Client: The target is the bacterial cytotoxic translational repressor of a toxin-antitoxin stability system.

Target sequence: MLQIVFNEISAAEMSALPKDLQLDLLAEFQFLPEDLDKLDEEKFGILERDGKRLFRYRAKDYRIYFDRREEGITVHRVLHKNTLRDFLFRTKLPLTEDDQLGQQKGFWKLIEEGEQTRRR

Starting nanobody: QLQLVESGGGLVQAGGSMRLSCAASGSIIFSLMGWHRQAPGKQRELVAAIFNGFPIYDDSVKGRFTISRDNTKNTVYLQMNSLKVEDTAVYYCARPYKGSSTDYYWGQGTQVTVSS

Computed backbone of the complex, before any changes:
């Protein structure tokens, strides 16, 4: 059975939200229990850098970044889209949000901070 | 259709403890499950919710109540400690519809009465 795990940082980010918003986000961040193959479908954005793969789920104004391994899913960050704007260049269309973020070392540093709280 | 059946309610003295159970007719894996309560003449309010291992508590019960679940039994629990008279209510088990934060499946409720 695959687990969905919030690390220290992503749990803190979720817990800092108003409770109604926490409920809304969690109700939207649902997967079918038996069909995790759908994680590879167009429901989720995919960001890659230097052999690392990250999945993005969009829930209203928030982006939930997670990876998928044999043992389950780890949620690295729960971020408001405004937090991500510091990594985006408005004059650089037509790149997607995921494409732009995937190119930014600063964004990957944010993700890797979440990774530091995982058991190693 | 998903069915939720609560049990475990009853009469308890203030300061006491009680455990509620909610049996679901289907899988609750990856579902947000919750307990809500409604006192006479009041609106139904959130008590606690759980998504996988991530719990959320109303401030009035934090530290006194613990929500948990057993996915193999499709059952959600609410352990209530240090009960107060103001905890008296009908307690309802709830699950949102998939992809909705405003529509819920509800159980029929179980009465909890806390006497002074």
């Amino acid at each position: 059975m695959l687990q969905i795990v919030f690390n220290e940082i992503s749990a803190a980010e979720m817990s800092a939200l108003p409770k109604d918003l926490q409920l809304d986000l969690l109700a939207e961040f649902q997967f079918l229990p038996e069909d995790l193959d759908k994680l590879d479908e167009e429901k989720f954005g995919i960001l890659e850098r230097d052999g690392k793969r990250l999945f993005r789920y969009r829930a209203k104004d928030y982006r939930i970044y997670f990876d998928r391994r044999e043992e389950g899913i780890t949620v690295h960050r729960v971020l408001h889209k405004n937090t991500l704007r510091d990594f985006l260049f408005r004059t650089k269309l037509p790149l997607t949000e995921d494409d732009q973020l995937g190119q930014q070392k600063g964004f990957w540093k944010l993700i890797e901070e979440g990774e530091q709280t995982r058991r190693r | 259709q998903l069915q939720l059946v609560e049990s475990g309610g009853g009469l308890v003295q203030a300061g006491g403890s009680m455990r509620l159970s909610c049996a679901a007719s289907g899988s609750i894996i990856f579902s947000l499950m919750g307990w809500h309560r409604q006192a006479p003449g009041k609106q139904r309010e959130l008590v606690a919710a759980i998504f996988n291992g991530f719990p959320i508590y109303d401030d009035s019960v934090k530290g006194r109540f613990t929500i948990s679940r057993d996915n193999t039994k499709n059952t959600v629990y609410l352990q209530m400690n240090s009960l107060k008279v103001e905890d008296t209510a009908v307690y309802y088990c709830a699950r949102p519809y998939k992809g909705s934060s405003t529509d819920y499946y509800w159980g029929q409720g179980t009465q909890v009465t806390v006497s002074s």

Consultant: The structures and binding outcomes here are all computed predictions, with no measurements behind them.

Client: Is binding tighter or looser after Ile56→Leu in the binder's CDR2?

Consultant: Looser, by prediction. Ile56 rests against the target's Lys19, Gln22, Leu23 and Leu26, while the mutant cannot be placed reliably on the target. Leucine is the same size but branches farther from the backbone, so I infer that shape matters against this helix. The starting design remains the parent.

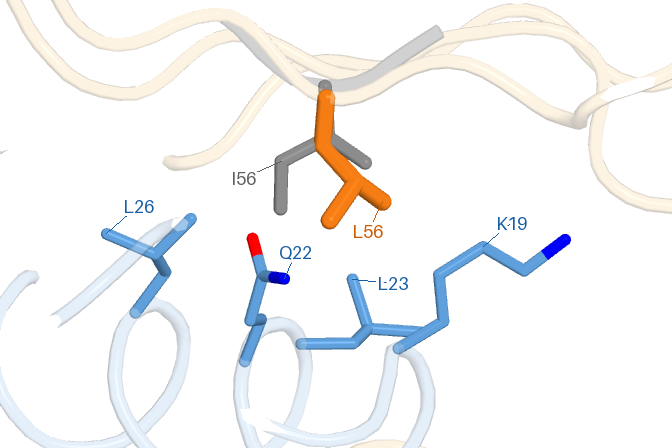
Ile56→Leu, with the old side chain gray, the new one orange, and target Lys19, Gln22, Leu23 and Leu26 blue. Here and below, any dashes link polar atoms that lie close in one sampled model; some don't hold up in repeat predictions, and the text doesn't count them.

Client: Is binding better after Pro96→Ala in CDR3, or not?

Consultant: Better, the predictions say. Proline lies against target Ala27, whereas alanine hydrogen bonds through its backbone to target Gln30. Binder Tyr97 and Gly99 gain backbone hydrogen bonds to target Gln30 and Ala27, respectively. Binder Leu32 also reaches Gln30, though Ile56 loses target Leu26. Removing proline's ring may let the loop settle more comfortably. This mutant becomes the parent.

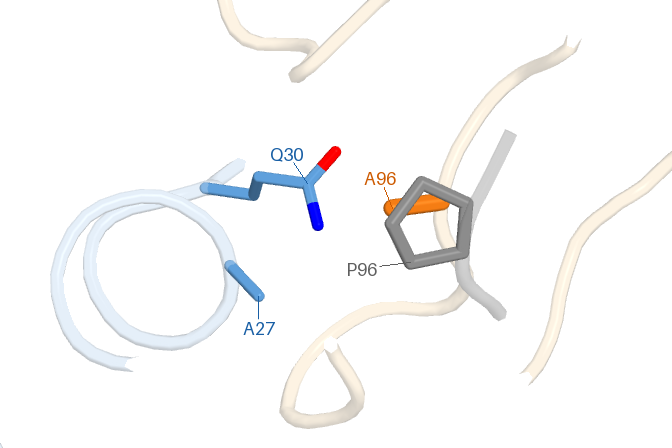
Pro96→Ala beside target Ala27 and Gln30.

Client: How would you rate Asn52→Thr in CDR2?

Consultant: Most likely neutral for predicted binding. Both residues touch target Ile4 and hydrogen bond to its backbone, so one small polar side chain seems able to replace the other. Binder Phe54 loses contact with target Phe6 at no evident cost. The parent keeps Asn52.

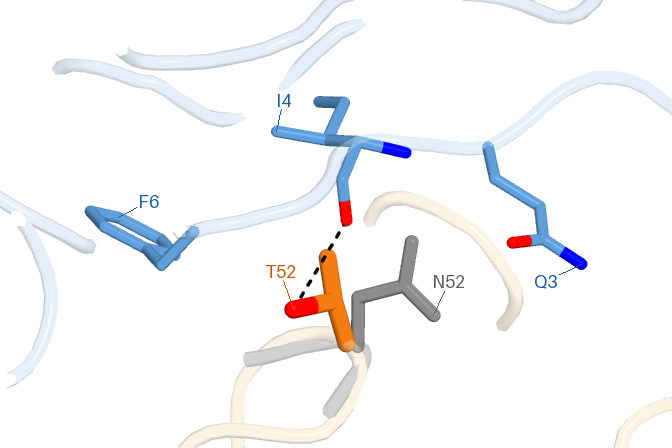
Asn52→Thr with target Gln3, Ile4 and Phe6.

Client: Tighter or looser after Leu32→Phe in the binder's CDR1?

Consultant: Predicted to be much looser. The leucine nestles among target Leu23, Leu26, Ala27 and Gln30, with a backbone hydrogen bond to Gln30. Phenylalanine yields no trustworthy model of the complex, plausibly because its ring is too bulky for that space. Leucine stays.

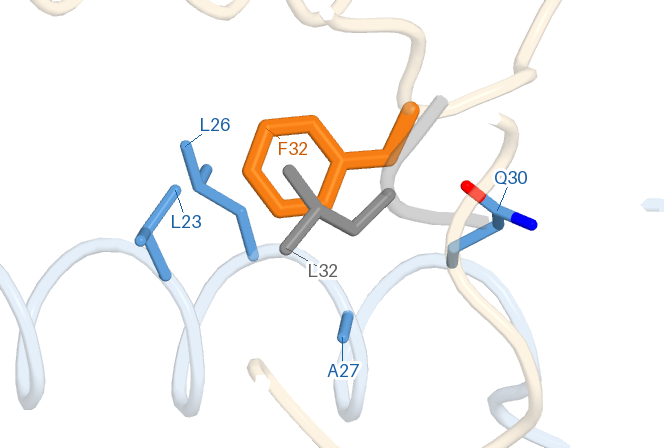
Leu32→Phe with target Leu23, Leu26, Ala27 and Gln30.

Client: Does Phe30→Asn in CDR1 improve binding, or not?

Consultant: Yes, predicted binding improves. Phenylalanine contacts target Leu2, Ile4, Phe31 and Pro33. Asparagine keeps the Ile4 contact and hydrogen bonds to the backbone of Leu2 and Ile4. Binder Ile29 gains target Gln3, while binder Phe51 and Asn52 lose packing against target Phe6 and Ile4, respectively. Pairing an amide with exposed backbone appears to be worth more here than hydrophobic bulk. This is the new parent.

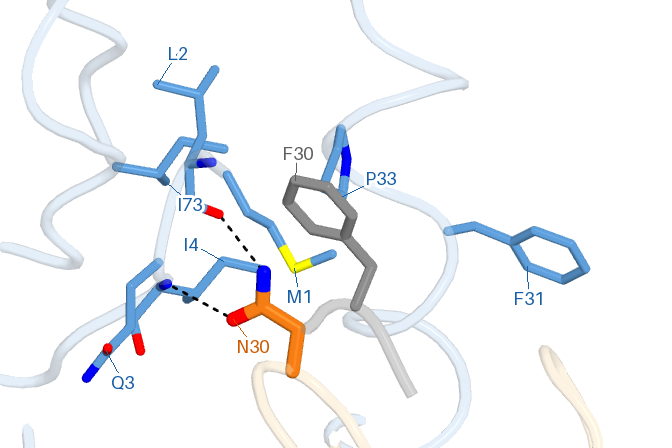
Phe30→Asn among target Leu2, Ile4, Phe31 and Pro33.

Client: Rate Ser100→Thr in CDR3 as a change to binding.

Consultant: Expected to be neutral. Either residue only grazes target Ala27, so the added methyl group has little to act on. Ser100 is retained.

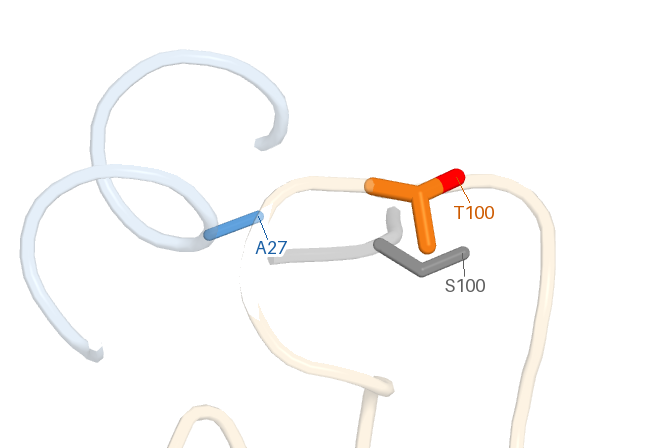
Ser100→Thr near target Ala27.

Client: Tighter or looser with Ala96→Ser in CDR3?

Consultant: Neither, really, as modelled. In this parent alanine only brushes target Gln30, and serine forms a hydrogen bond to it. Meanwhile, binder Tyr57 loses its backbone hydrogen bond to target Lys19. A new bond need not bring a net gain, and Ala96 stays.

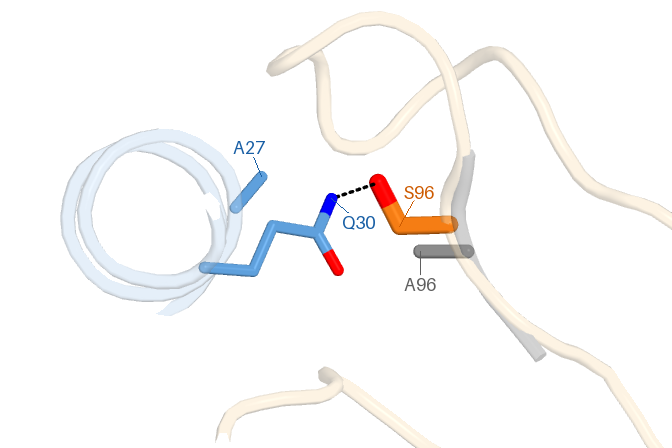
Ala96→Ser beside target Ala27 and Gln30.

Client: Is binding better after Gly53→Asp in CDR2?

Consultant: Not better; the prediction is unchanged. Neither residue makes a lasting contact with the target, so the added charge presumably faces solvent. The parent keeps glycine.

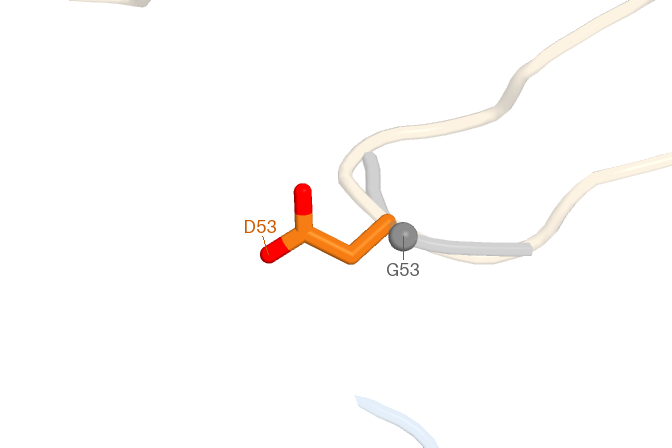
Gly53→Asp, with no target residue close enough to draw.

Client: What is your rating of Lys98→Tyr in CDR3?

Consultant: Most likely neutral, by computation. Tyrosine leans on target Gln30 and Phe31 just as lysine does, suggesting that this contact needs neither a positive charge nor a ring in particular. Lys98 remains.

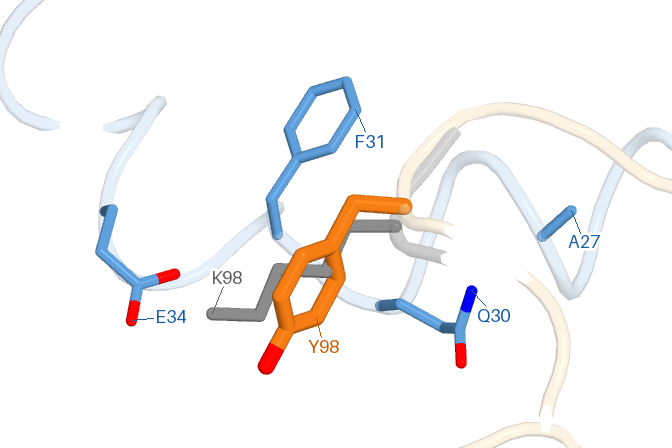
Lys98→Tyr with target Ala27, Gln30, Phe31 and Glu34.

Client: Does Gly53→Asn in CDR2 tighten binding or loosen it?

Consultant: Neither, in the predictions. Where glycine has no stable contact, asparagine touches target Val5 and hydrogen bonds to the backbone of target Phe6. The bond between binder Tyr57 and target Lys19 disappears, which may offset the gain. The substitution is not carried forward.

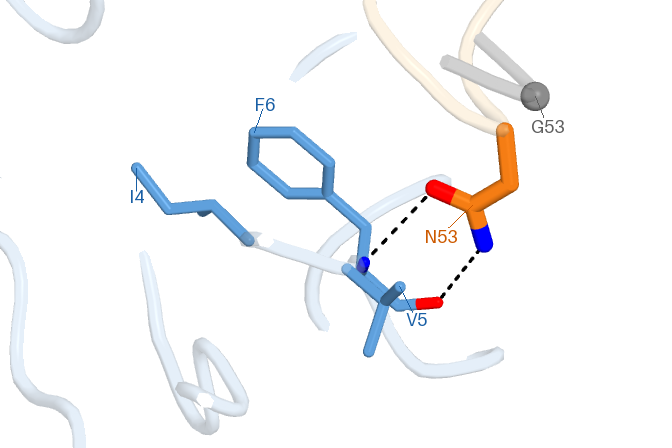
Gly53→Asn alongside target Ile4, Val5 and Phe6.

Client: Is binding better after Asn52→Asp in CDR2, or not?

Consultant: No, it is predicted to be worse. Aspartate keeps the hydrogen bond to target Ile4's backbone but loses contact with target Gln3. Binder Ile29 also loses Gln3, Asn30 trades packing on target Ile4 for Met1, and Phe51 loses target Phe29. Since uncharged threonine is tolerated, the likely problem is a negative charge partly shielded from water. Asn52 stays.

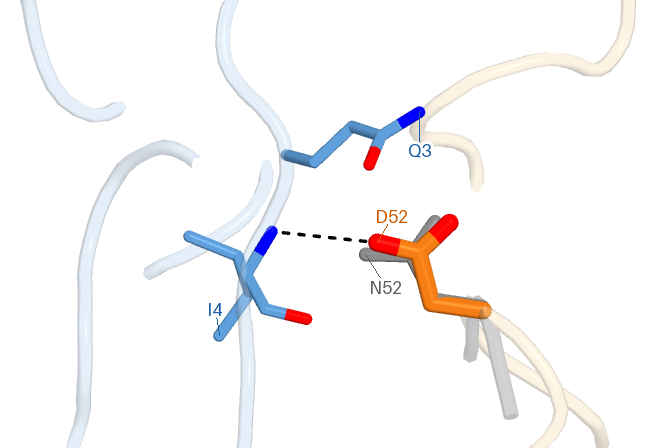
Asn52→Asp beside target Gln3 and Ile4.

Client: How does Ile29→Pro in CDR1 rate?

Consultant: Probably neutral for modelled binding. Isoleucine sits against target Met1 and Gln3, which proline hardly reaches, and binder Tyr57 loses its bond to target Lys19. Close packing at the target's N-terminal tip seems to add little. The parent is unchanged.

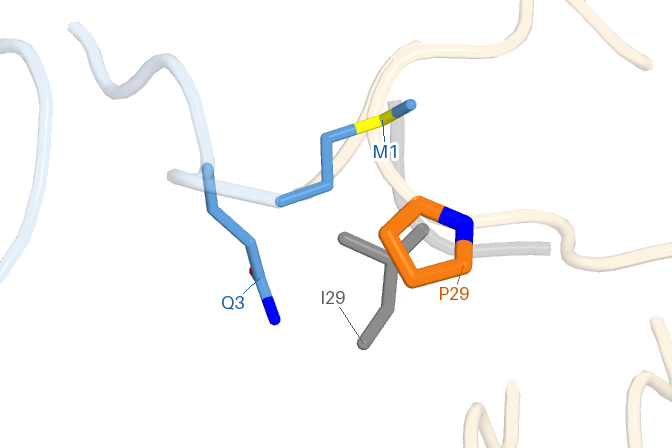
Ile29→Pro near target Met1 and Gln3.

Client: Tighter or looser after Ala96→Lys in CDR3?

Consultant: Predicted to be about the same. Compared with alanine's light touch on target Gln30, lysine reaches target Leu23 and Ala27, forms a salt bridge with Asp24 and bonds through its backbone to Gln30. Binder Arg95 also hydrogen bonds to Gln30. However, binder Gly99 loses its backbone bond to Ala27, Lys98 its packing on Gln30, and Ser101 its packing on Leu23. The loop appears to exchange one set of contacts for another, and Ala96 is kept.

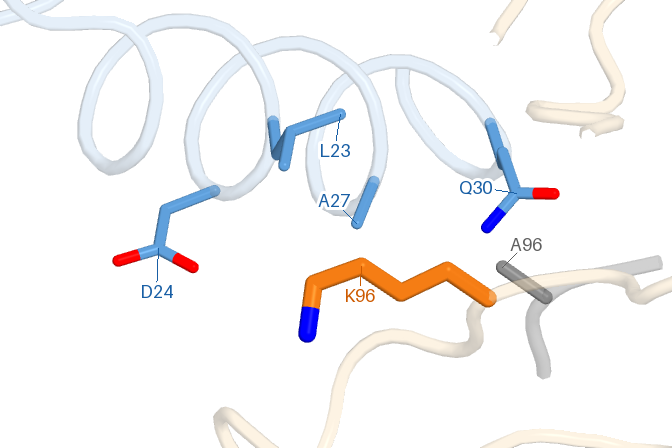
Ala96→Lys with target Leu23, Asp24, Ala27 and Gln30.

Client: Does the Tyr57→Asp mutant in CDR2 bind better, or not?

Consultant: No better and no worse, as computed. Both residues hydrogen bond to target Lys19 through their own backbone, which may be why the side chain matters little. Binder Lys98 slips off target Gln30 without apparent penalty. Tyr57 stays.

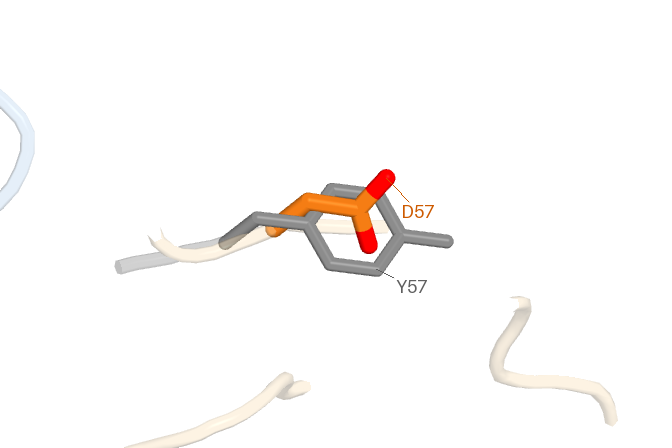
Tyr57→Asp, with no target residue near enough to be drawn.

Client: Rate Ser100→Trp in CDR3.

Consultant: Neutral, most likely, on the predictions. Serine skims target Ala27, and tryptophan finds no steady partner. Binder Tyr97 and Gly99 lose their backbone bonds to target Gln30 and Ala27, and Lys98 loses its packing on Gln30. The contacts don't explain why those losses cost so little. The parent keeps serine.

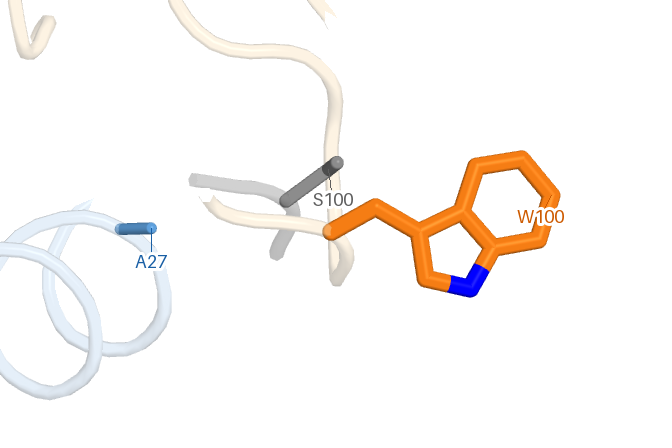
Ser100→Trp near target Ala27.

Client: Is binding tighter or looser with Asn30→His in CDR1?

Consultant: Looser, as modelled. Histidine touches the target's Leu2 and Leu32 but gives up asparagine's hydrogen bonds to the backbone of target Leu2 and Ile4. Binder Ile29 loses target Gln3, and a new salt bridge from binder Lys98 to target Asp35 is evidently not enough to compensate. Like phenylalanine, this ring seems a poorer match for the backbone than a compact amide. Asn30 remains.

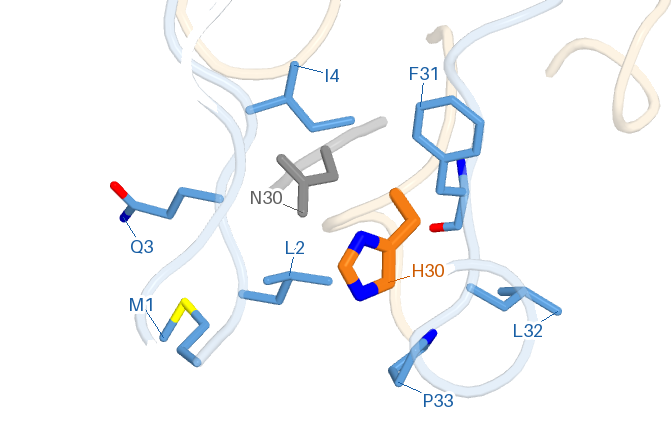
Asn30→His among the target's Leu2, Gln3, Ile4 and Leu32.

Client: Is binding better after Phe51→Tyr in CDR2, or not?

Consultant: Better, yes, by prediction. Tyrosine preserves the ring's contacts with target Ile4, Leu26 and Phe29, adds Phe6, and hydrogen bonds to Phe29's backbone. Binder framework residue Asn71 gains a hydrogen bond to target Gln3, although binder Phe54 loses target Phe6 and Tyr57 loses target Lys19. The hydroxyl probably supplies a polar anchor while the ring keeps its hydrophobic seat. This mutant becomes the parent.

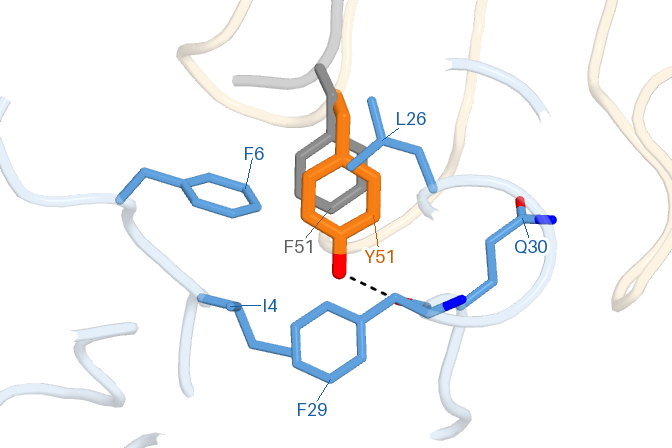
Phe51→Tyr among target Ile4, Phe6, Leu26 and Phe29.

Client: How would you rate Ser31→Ala in CDR1?

Consultant: Expected to be neutral. Both residues make only glancing contact with target Gln30. Binder Asn30 gains a hydrogen bond to target Phe31's backbone and binder Leu32 settles against Gln30, while Asn71 loses its bond to target Gln3. The serine hydroxyl looks dispensable, but removing it offers no advantage, so Ser31 stays.

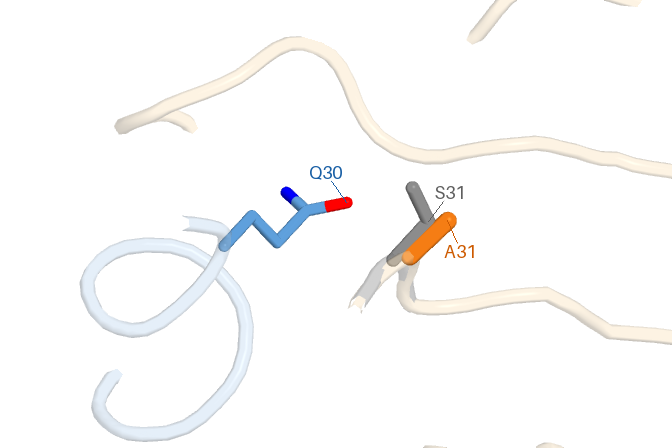
Ser31→Ala near target Gln30.

Client: Which design comes out best overall?

Consultant: The one combining Pro96→Ala, Phe30→Asn and Phe51→Tyr. It is predicted to bind far better than the starting nanobody, and its interface is modelled with confidence.

Its sequence: QLQLVESGGGLVQAGGSMRLSCAASGSIINSLMGWHRQAPGKQRELVAAIYNGFPIYDDSVKGRFTISRDNTKNTVYLQMNSLKVEDTAVYYCARAYKGSSTDYYWGQGTQVTVSS

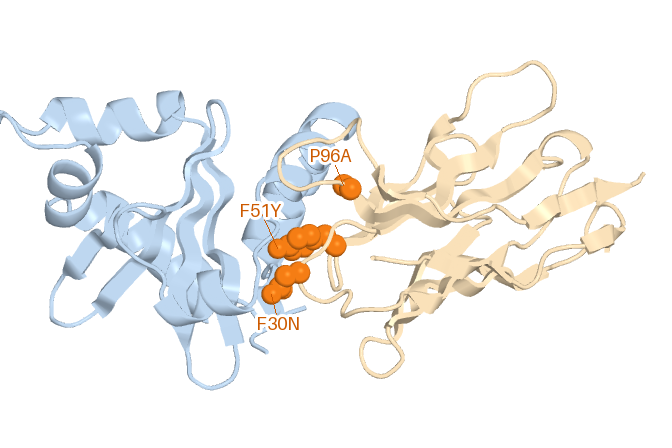
The whole complex, with the target pale blue, the binder pale orange, and binder Asn30, Tyr51 and Ala96 as orange spheres.

Client: So what does this target want from a binder?

Consultant: The predictions favor closely fitted hydrophobic side chains against its helices. Binder Leu32 covers target Leu23, Leu26 and Ala27, and binder Ile56 covers Lys19, Gln22 and Leu23. Binder Phe54 lies on target Ala11, Met14, Ser15 and Leu26, and Asp59 forms a salt bridge with target Lys19, though no mutant tests those two positions.

They also favor uncharged side chains that hydrogen bond to the target's backbone: asparagine at binder position 30, tyrosine at 51, and asparagine or threonine at 52. In CDR3, alanine, serine and lysine all serve at position 96, and much of the loop's contact with target Ala27 and Gln30 runs through its own backbone.

The predictions argue against phenylalanine at binder position 32, leucine at 56, aspartate at 52, phenylalanine or histidine at 30, and proline at 96. Positions 29, 31, 53, 57, 98 and 100 tolerate the substitutions tried, but with no predicted gain in binding.